Scientist: The target is a DUF4926 domain-containing protein from Methylobacterium: MVVDSRSPADRAPTGTAFRELDRVRTLAEVIGEDGERVPVGSTGTIVAVWGAGAAFDVEFTRPVEALAAIAPEDLVLVERAGA

The starting binder is a nanobody: QVQLVESGGGLVQAGGSLRLSCAASGFISPYNREGWYRQAPGKQRELVAAIFANGYIKYADFVKGRFTISRGNAKNTVYLQMNSLSVEDTAVYYCATYEFSPETGYIQRYWGQGTQVTVSS

Backbone model:
């Protein structure tokens, strides 16, 4: 059963549940939606949450502008939204 | 299956404005991402603007404040207001929406058929 809640605080699948507008860092190189190569260690902003945290849309702006869908296993939190 | 129908394209003089609409037939989650893309002859399709479930909006750099993406009061409609058009904006404009498939774990993208925008000098 997938629970889609507007209260973001209740899910913690790998120690820290990611939320929309969290700043995150990728643990692997990712390929953006338009073929951009986003280097490992790049930081970006979560702009969508899919499948109750099964995947995240992450927007990167530097050094490469890209949008990529990334699994939570490939992300680490840099800064919690609203902090 | 979601079907998307773009409308509002046409011929316009440089400096003019057009408002594109994208209407969905079928179910669209109120929290999906929607976007506008364009493809000029001989070029790759490129993002113009995207609006996300949380209200975040992204514009391509070439937009330079000239275009505005928005959602209509009816949840199945997305707009692109295009102002200060130039010849370089001539392209087929497509809307896209996204849906997560829990069965596959993938995000499926759906495209419309496109609407032609032609800007004359």
């Amino acid at each position: 059963m997938v629970v889609d809640s507007r209260s973001p605080a209740d899910r913690a699948p790998t120690g820290t549940a990611f939320r929309e507008l969290d700043r995150v860092r990728t643990l692997a190189e990712v390929i953006g939606e338009d073929g951009e190569r986003v280097p490992v260690g790049s930081t970006g902003t979560i702009v969508a949450v899919w499948g109750a945290g099964a995947a995240f849309d992450v927007e990167f702006t530097r050094p490469v502008e890209a949008l990529a869908a990334i699994a939570p296993e490939d992300l680490v939190l840099v800064e919690r939204a609203g902090a | 299956q979601v079907q998307l129908v773009e409308s509002g394209g046409g011929l316009v003089q440089a400096g003019g404005s057009l408002r594109l609409s994208c209407a969905a037939s079928g179910f669209i989650s109120p929290y999906n991402r929607e976007g506008w893309y364009r493809q000029a002859p001989g070029k790759q399709r490129e993002l113009v603007a995207a609006i996300f479930a949380n209200g975040y909006i992204k514009y391509a750099d070439f937009v330079k404040g000239r275009f505005t993406i928005s959602r209509g009061n009816a949840k199945n409609t997305v707009y692109l207001q295009m102002n200060s058009l130039s010849v370089e904006d001539t392209a087929v404009y497509y809307c896209a929406t996204y849906e997560f498939s829990p069965e596959t774990g993938y995000i499926q993208r759906y495209w419309g058929q496109g609407t032609q925008v032609t800007v004359s000098s």

How does it sit?

Colleague: It has no reliable placement on the target. All structures and outcomes here are computed predictions, not measurements. Numbering runs sequentially along each chain, without an antibody scheme.

Scientist: Do Tyr98Ile and Ile107Leu, in the binder's CDR3 loop, strengthen binding?

Colleague: No, predicted binding gets weaker, so the starting design remains our baseline. One mutation removes an aromatic ring and the other moves a branch, but with neither design reliably placed, contacts cannot explain the loss.

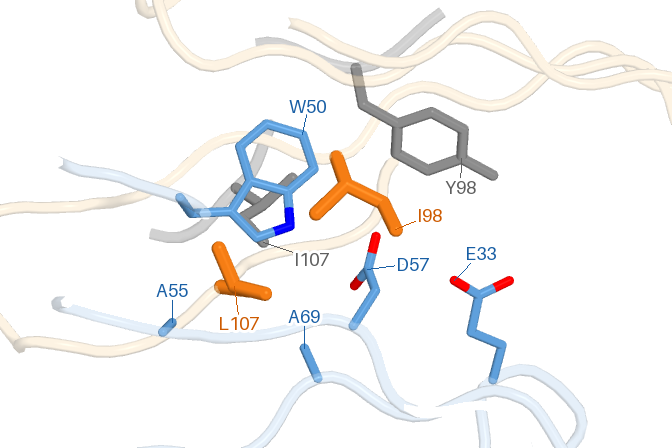
Tyr98Ile and Ile107Leu near target Glu33, Trp50 and Asp57, with old side chains gray, new ones orange and target residues blue. Dashes in these pictures mark polar contacts in a single prediction; only those that persist from model to model count as bonds in the text.

Scientist: With Tyr31Glu in CDR1 and Lys58His in CDR2, is the binder stronger or weaker?

Colleague: Stronger, by prediction, and this becomes the baseline. A definite pose emerges. Binder Glu31 lies against target Trp50 and hydrogen-bonds to the target's Gly51 backbone, while binder His58 hydrogen-bonds to target Glu59 and rests against it and Leu67. Both combine polar bonding with packing, so either could be responsible.

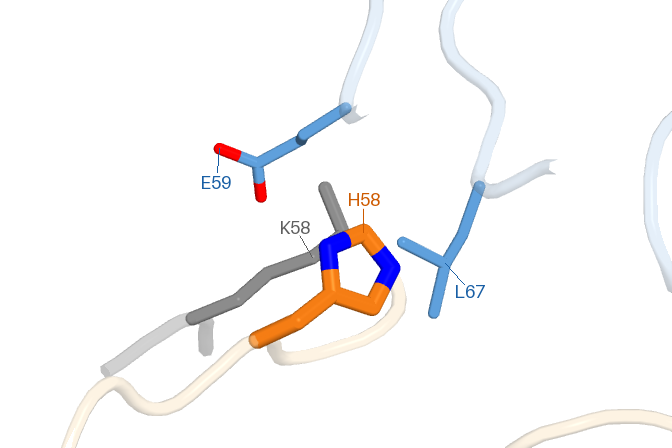
Lys58His beside target Glu59 and Leu67.

Scientist: Rate Phe100Trp with Pro102Tyr, in CDR3, as positive, negative or null for affinity.

Colleague: Positive, the predictions suggest, and both are kept. Like the phenylalanine before it, Trp100 covers target Trp50, Gly51 and Ala54. Tyr102 grazes target Gly51, whereas proline had no lasting contact. The larger rings may bury more surface, offsetting the loss of the binder's Glu31 hydrogen bond and of His58's contact with target Leu67.

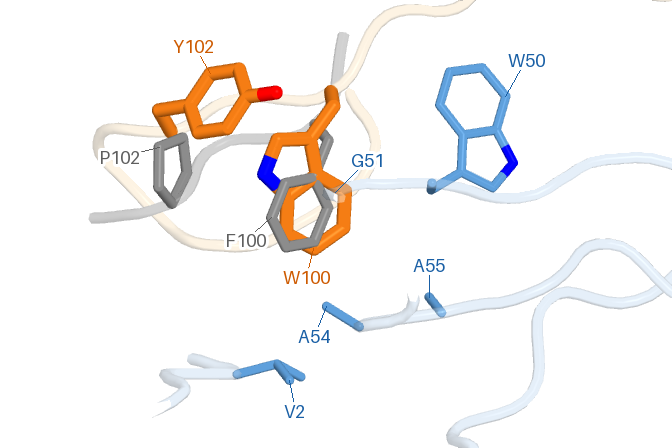
Phe100Trp and Pro102Tyr near target Trp50, Gly51 and Ala54.

Scientist: Do Asn32Asp and Arg33Leu, in CDR1, impair binding?

Colleague: Yes, predicted binding is severely impaired, and the pose becomes uncertain. In the baseline, binder Asn32 brushes target Trp50, while binder Arg33 leans on that ring and forms salt bridges with target Glu33 and Asp57. Removing a positive charge and adding a negative one probably suits this acidic patch poorly.

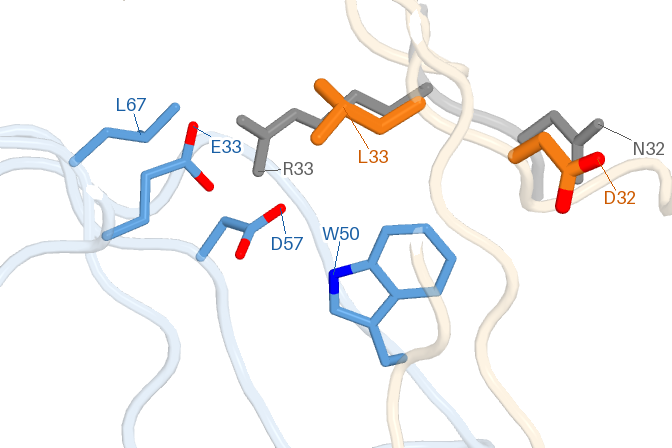
Asn32Asp and Arg33Leu laid onto the earlier pose, near target Glu33, Trp50 and Asp57.

Scientist: Does Ala50Gly in CDR2, with Ile107Val, strengthen binding?

Colleague: No, modelled binding gets much weaker. Binder Ala50 lightly touches target Leu67, and binder Ile107 sits against target Trp50. With both shortened, no dependable pose remains. Lost packing or glycine's flexibility could be the cause.

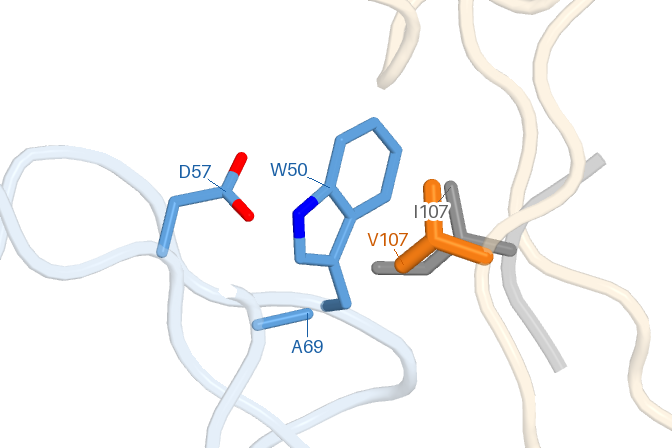
Ile107Val near target Trp50, Asp57 and Ala69.

Scientist: Would you call Arg33Gln alone a stronger or weaker binder?

Colleague: Far weaker, as computed, with no settled placement. Glutamine can hydrogen-bond but cannot replace arginine's salt bridges to target Glu33 and Asp57. This single mutation suggests that those acids need a positive partner.

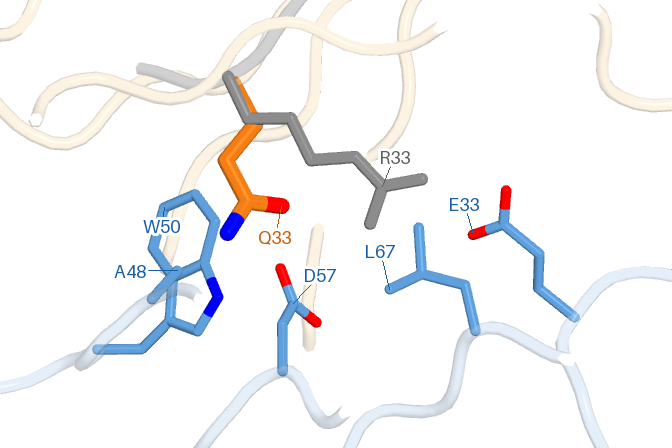
Arg33Gln laid onto the earlier pose, near target Glu33, Trp50 and Asp57.

Scientist: How do you rate Arg33Met together with Phe52Tyr in CDR2 and Tyr106Leu in CDR3?

Colleague: Strongly negative for predicted affinity, and the pose is unresolved. In the baseline, binder Phe52 nestles against target Val47, Ala48, Asp57 and Leu67, while binder Tyr106 has no consistent contact. Losing the arginine's charge is a plausible cause, though the three mutations cannot be separated here.

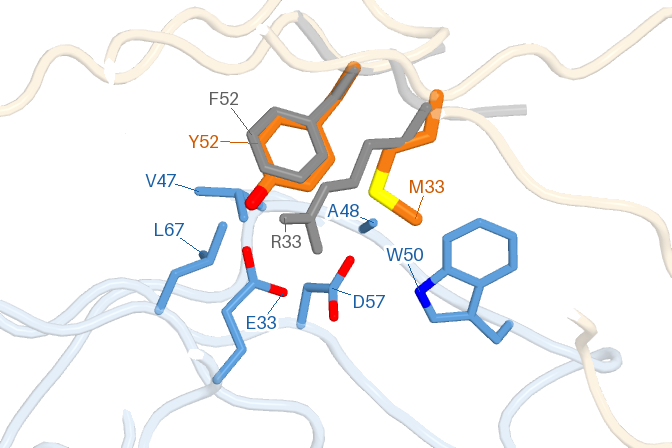
Arg33Met and Phe52Tyr laid onto the earlier pose, near target Glu33, Val47, Trp50 and Asp57.

Scientist: Does Tyr56Arg in CDR2, with Glu99Leu and Trp100Lys in CDR3, impair binding?

Colleague: Yes, expected binding falls sharply, leaving no trustworthy pose. Binder Tyr56 normally contacts target Leu21 and Val47 and hydrogen-bonds to target Glu59. Binder Glu99 only skims target Trp50, which Trp100 covers. Even against an acidic target, flexible positive side chains may be poor substitutes for aromatic rings.

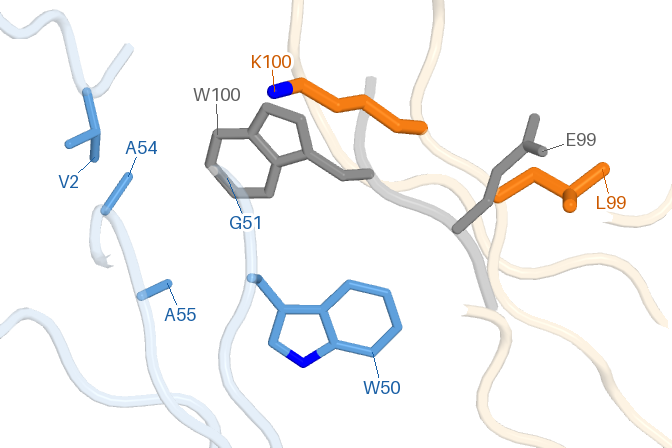
Glu99Leu and Trp100Lys laid onto the earlier pose, near target Trp50, Gly51 and Ala54.

Scientist: Do Phe52Trp, His58Asp and Tyr102Phe strengthen binding?

Colleague: No, predicted binding is much weaker, and the placement is unclear. Tryptophan may crowd the space Phe52 occupies, and aspartate puts a negative charge where histidine meets target Glu59 and Glu65. Binder Tyr102, which loses its hydroxyl, only grazes target Gly51. Crowding and repulsion are both possible explanations.

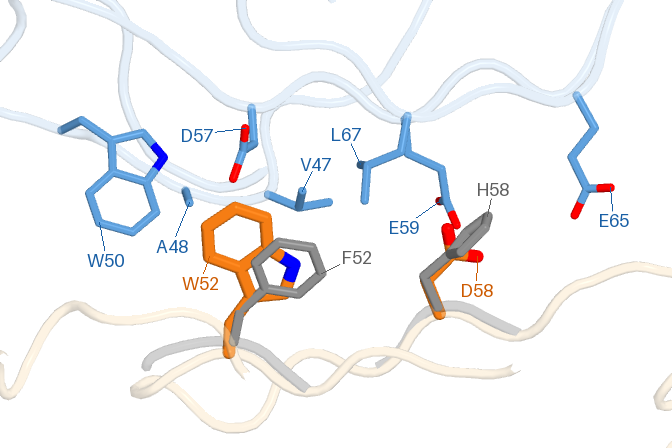
Phe52Trp and His58Asp laid onto the earlier pose, near target Val47, Asp57, Glu59 and Glu65.

Scientist: Would Glu31Val make a stronger or weaker binder?

Colleague: Stronger in the predictions, giving a new baseline. Glutamate rests on target Trp50, whereas valine makes no persistent contact. The gains lie elsewhere: binder Asn32 settles against target Trp50, binder Asn54 hydrogen-bonds to the target's Val47 backbone, and binder His58 regains target Leu67. A small repositioning or less negative charge may help in this setting.

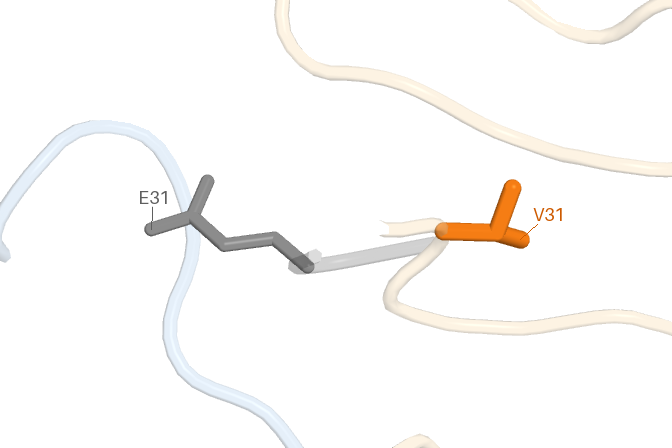
Glu31Val with the old binder laid onto the new pose and no target residue close enough to draw.

Scientist: Rate Tyr98Arg for affinity.

Colleague: Strongly negative, by prediction. Arginine keeps tyrosine's packing against target Trp50 and adds salt bridges to target Glu33 and Asp57, so the contacts alone don't explain it. Binder Arg33 already serves those acids in the baseline, and two nearby arginines may compete or repel each other.

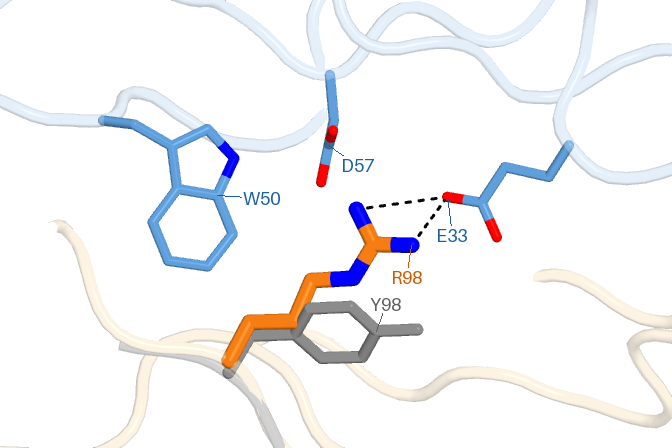
Tyr98Arg beside target Glu33, Trp50 and Asp57.

Scientist: Do Phe52Tyr and Tyr98Phe impair binding?

Colleague: No, they improve modelled binding, and both join the baseline. Tyr52 still lies against target Val47, Ala48 and Asp57, giving up Leu67 but gaining a hydrogen bond to Asp57. Phe98 stays on target Trp50. A hydroxyl suits a carboxylate partner, although the benefit belongs to the pair of mutations.

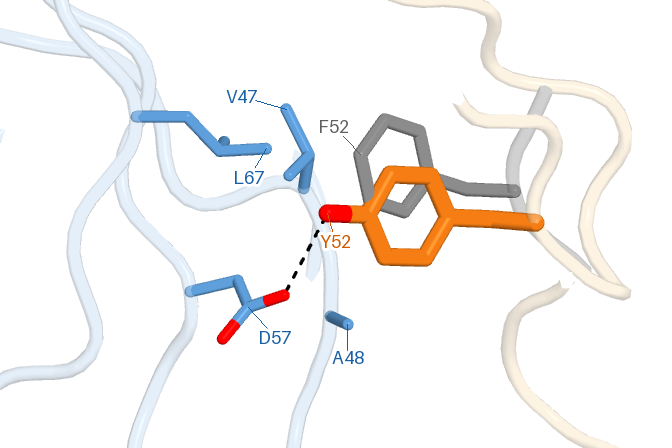
Phe52Tyr among target Val47, Ala48, Asp57 and Leu67.

Scientist: Do Glu99Leu and Trp100Leu strengthen binding?

Colleague: No, computed binding gets far weaker, without a dependable pose. Leucine is hydrophobic but probably cannot span target Trp50, Gly51 and Ala54 as tryptophan does. Binder Glu99 makes only glancing contact, yet its replacement could also contribute.

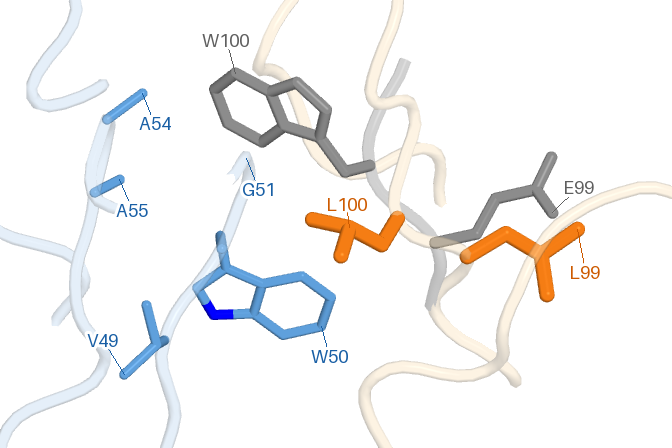
Glu99Leu and Trp100Leu laid onto the earlier pose, near target Trp50, Gly51 and Ala54.

Scientist: With Arg33Asn and Tyr106Phe, stronger or weaker?

Colleague: Weaker, as predicted, so the baseline stands. Asn33 still meets target Trp50, but the salt bridges vanish, and neither ring at binder position 106 holds a contact. Binder Leu47 and Trp100 pick up target Glu33 and Ala55 respectively, while binder Asn32 leaves Trp50. The new packing apparently cannot repay the lost charge pairing.

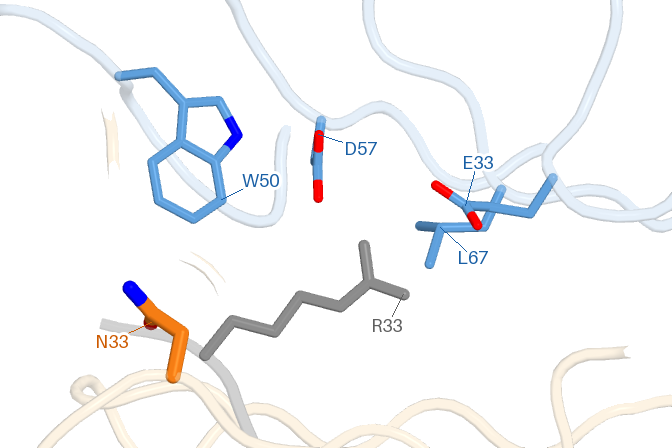
Arg33Asn near target Glu33, Trp50 and Asp57.

Scientist: Rate Val31Glu, Arg33Met and Phe98Arg together.

Colleague: Positive for expected affinity, and all three carry forward. Arg98 trades phenylalanine's contact with target Trp50 for salt bridges to target Glu33 and Asp57. Met33 gives up those bridges but stays against Trp50. Binder Glu31 regains that ring and its bond to the target's Gly51 backbone, and binder Tyr52 reaches Trp50 as Asn32 leaves it.

Earlier, Arg98 fares badly alongside Arg33, and a Met33 design fares badly with no arginine at either position. I infer that the acidic pair prefers a single arginine from these two positions, though Glu31 may share the credit.

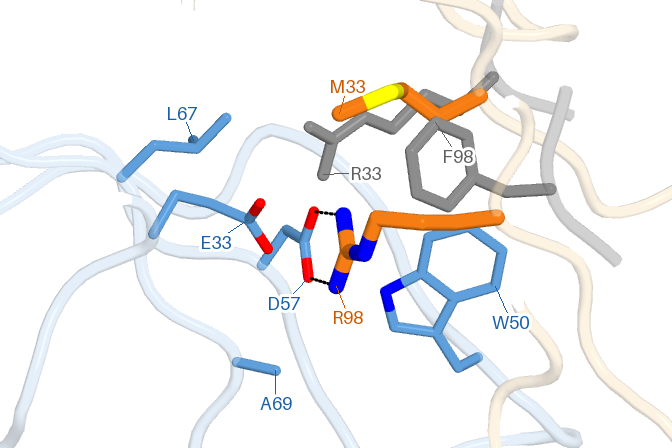
Arg33Met and Phe98Arg near target Glu33, Trp50 and Asp57.

Scientist: Do Trp100Ile and Tyr102Val impair binding?

Colleague: Yes, predicted binding is greatly impaired. Ile100 keeps target Trp50 but loses Gly51 and Ala54, while Val102 retains tyrosine's contact with Gly51. Binder Ile107 also leaves target Trp50, although binder Tyr37 gains packing against target Glu33. The smaller, branched side chains probably cover this surface too thinly.

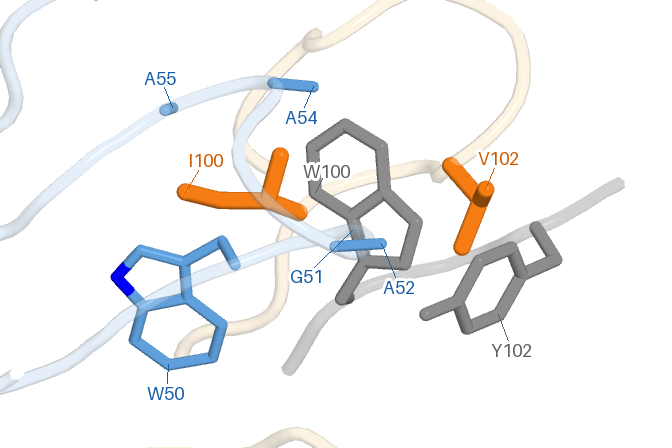
Trp100Ile and Tyr102Val near target Trp50, Gly51 and Ala54.

Scientist: Which design is best overall?

Colleague: The one carrying Tyr31Glu, Arg33Met, Phe52Tyr, Lys58His, Tyr98Arg, Phe100Trp and Pro102Tyr. It is predicted to bind far better than the start, with a confidently modelled interface: QVQLVESGGGLVQAGGSLRLSCAASGFISPENMEGWYRQAPGKQRELVAAIYANGYIHYADFVKGRFTISRGNAKNTVYLQMNSLSVEDTAVYYCATREWSYETGYIQRYWGQGTQVTVSS

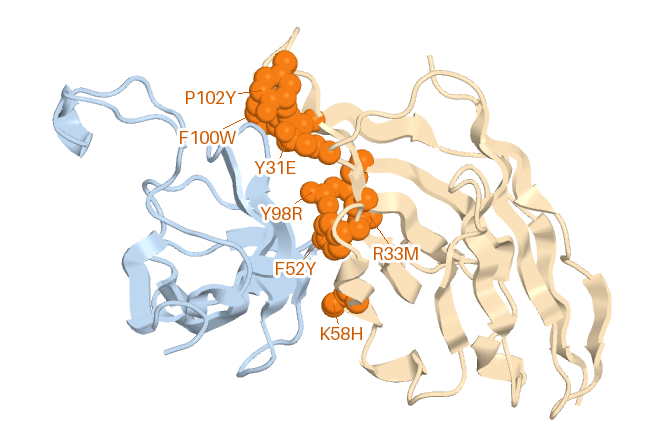
The whole final complex, with the target pale blue, the binder pale orange and side chains that differ from the start as orange spheres.

Scientist: So what does this target want from a binder?

Colleague: The predictions favor surrounding target Trp50 with packing surface, here from binder Glu31, Met33, Tyr52, Trp100 and Ile107, with a broad aromatic at 100 also reaching target Gly51 and Ala54. For target Glu33 and Asp57, they favor one arginine at binder position 33 or 98. The best design uses Arg98 with Met33, and binder Arg109 also pairs with Glu33.

In CDR2, they favor rings that both pack and hydrogen-bond: Tyr52 to target Asp57, and Tyr56 and His58 to target Glu59. Binder Asn54 adds bonds to target Glu20 and the Val47 backbone, while framework Tyr37, Leu47 and Asp61 bond to target Glu33, Asp34 and Glu65 respectively.

They disfavor arginine at both 33 and 98, or at neither. Less certainly, because those mutations come in groups, they also disfavor a nonaromatic residue at binder position 100, shrinking 50 and 107, tryptophan at 52, arginine at 56 and an acid at 58.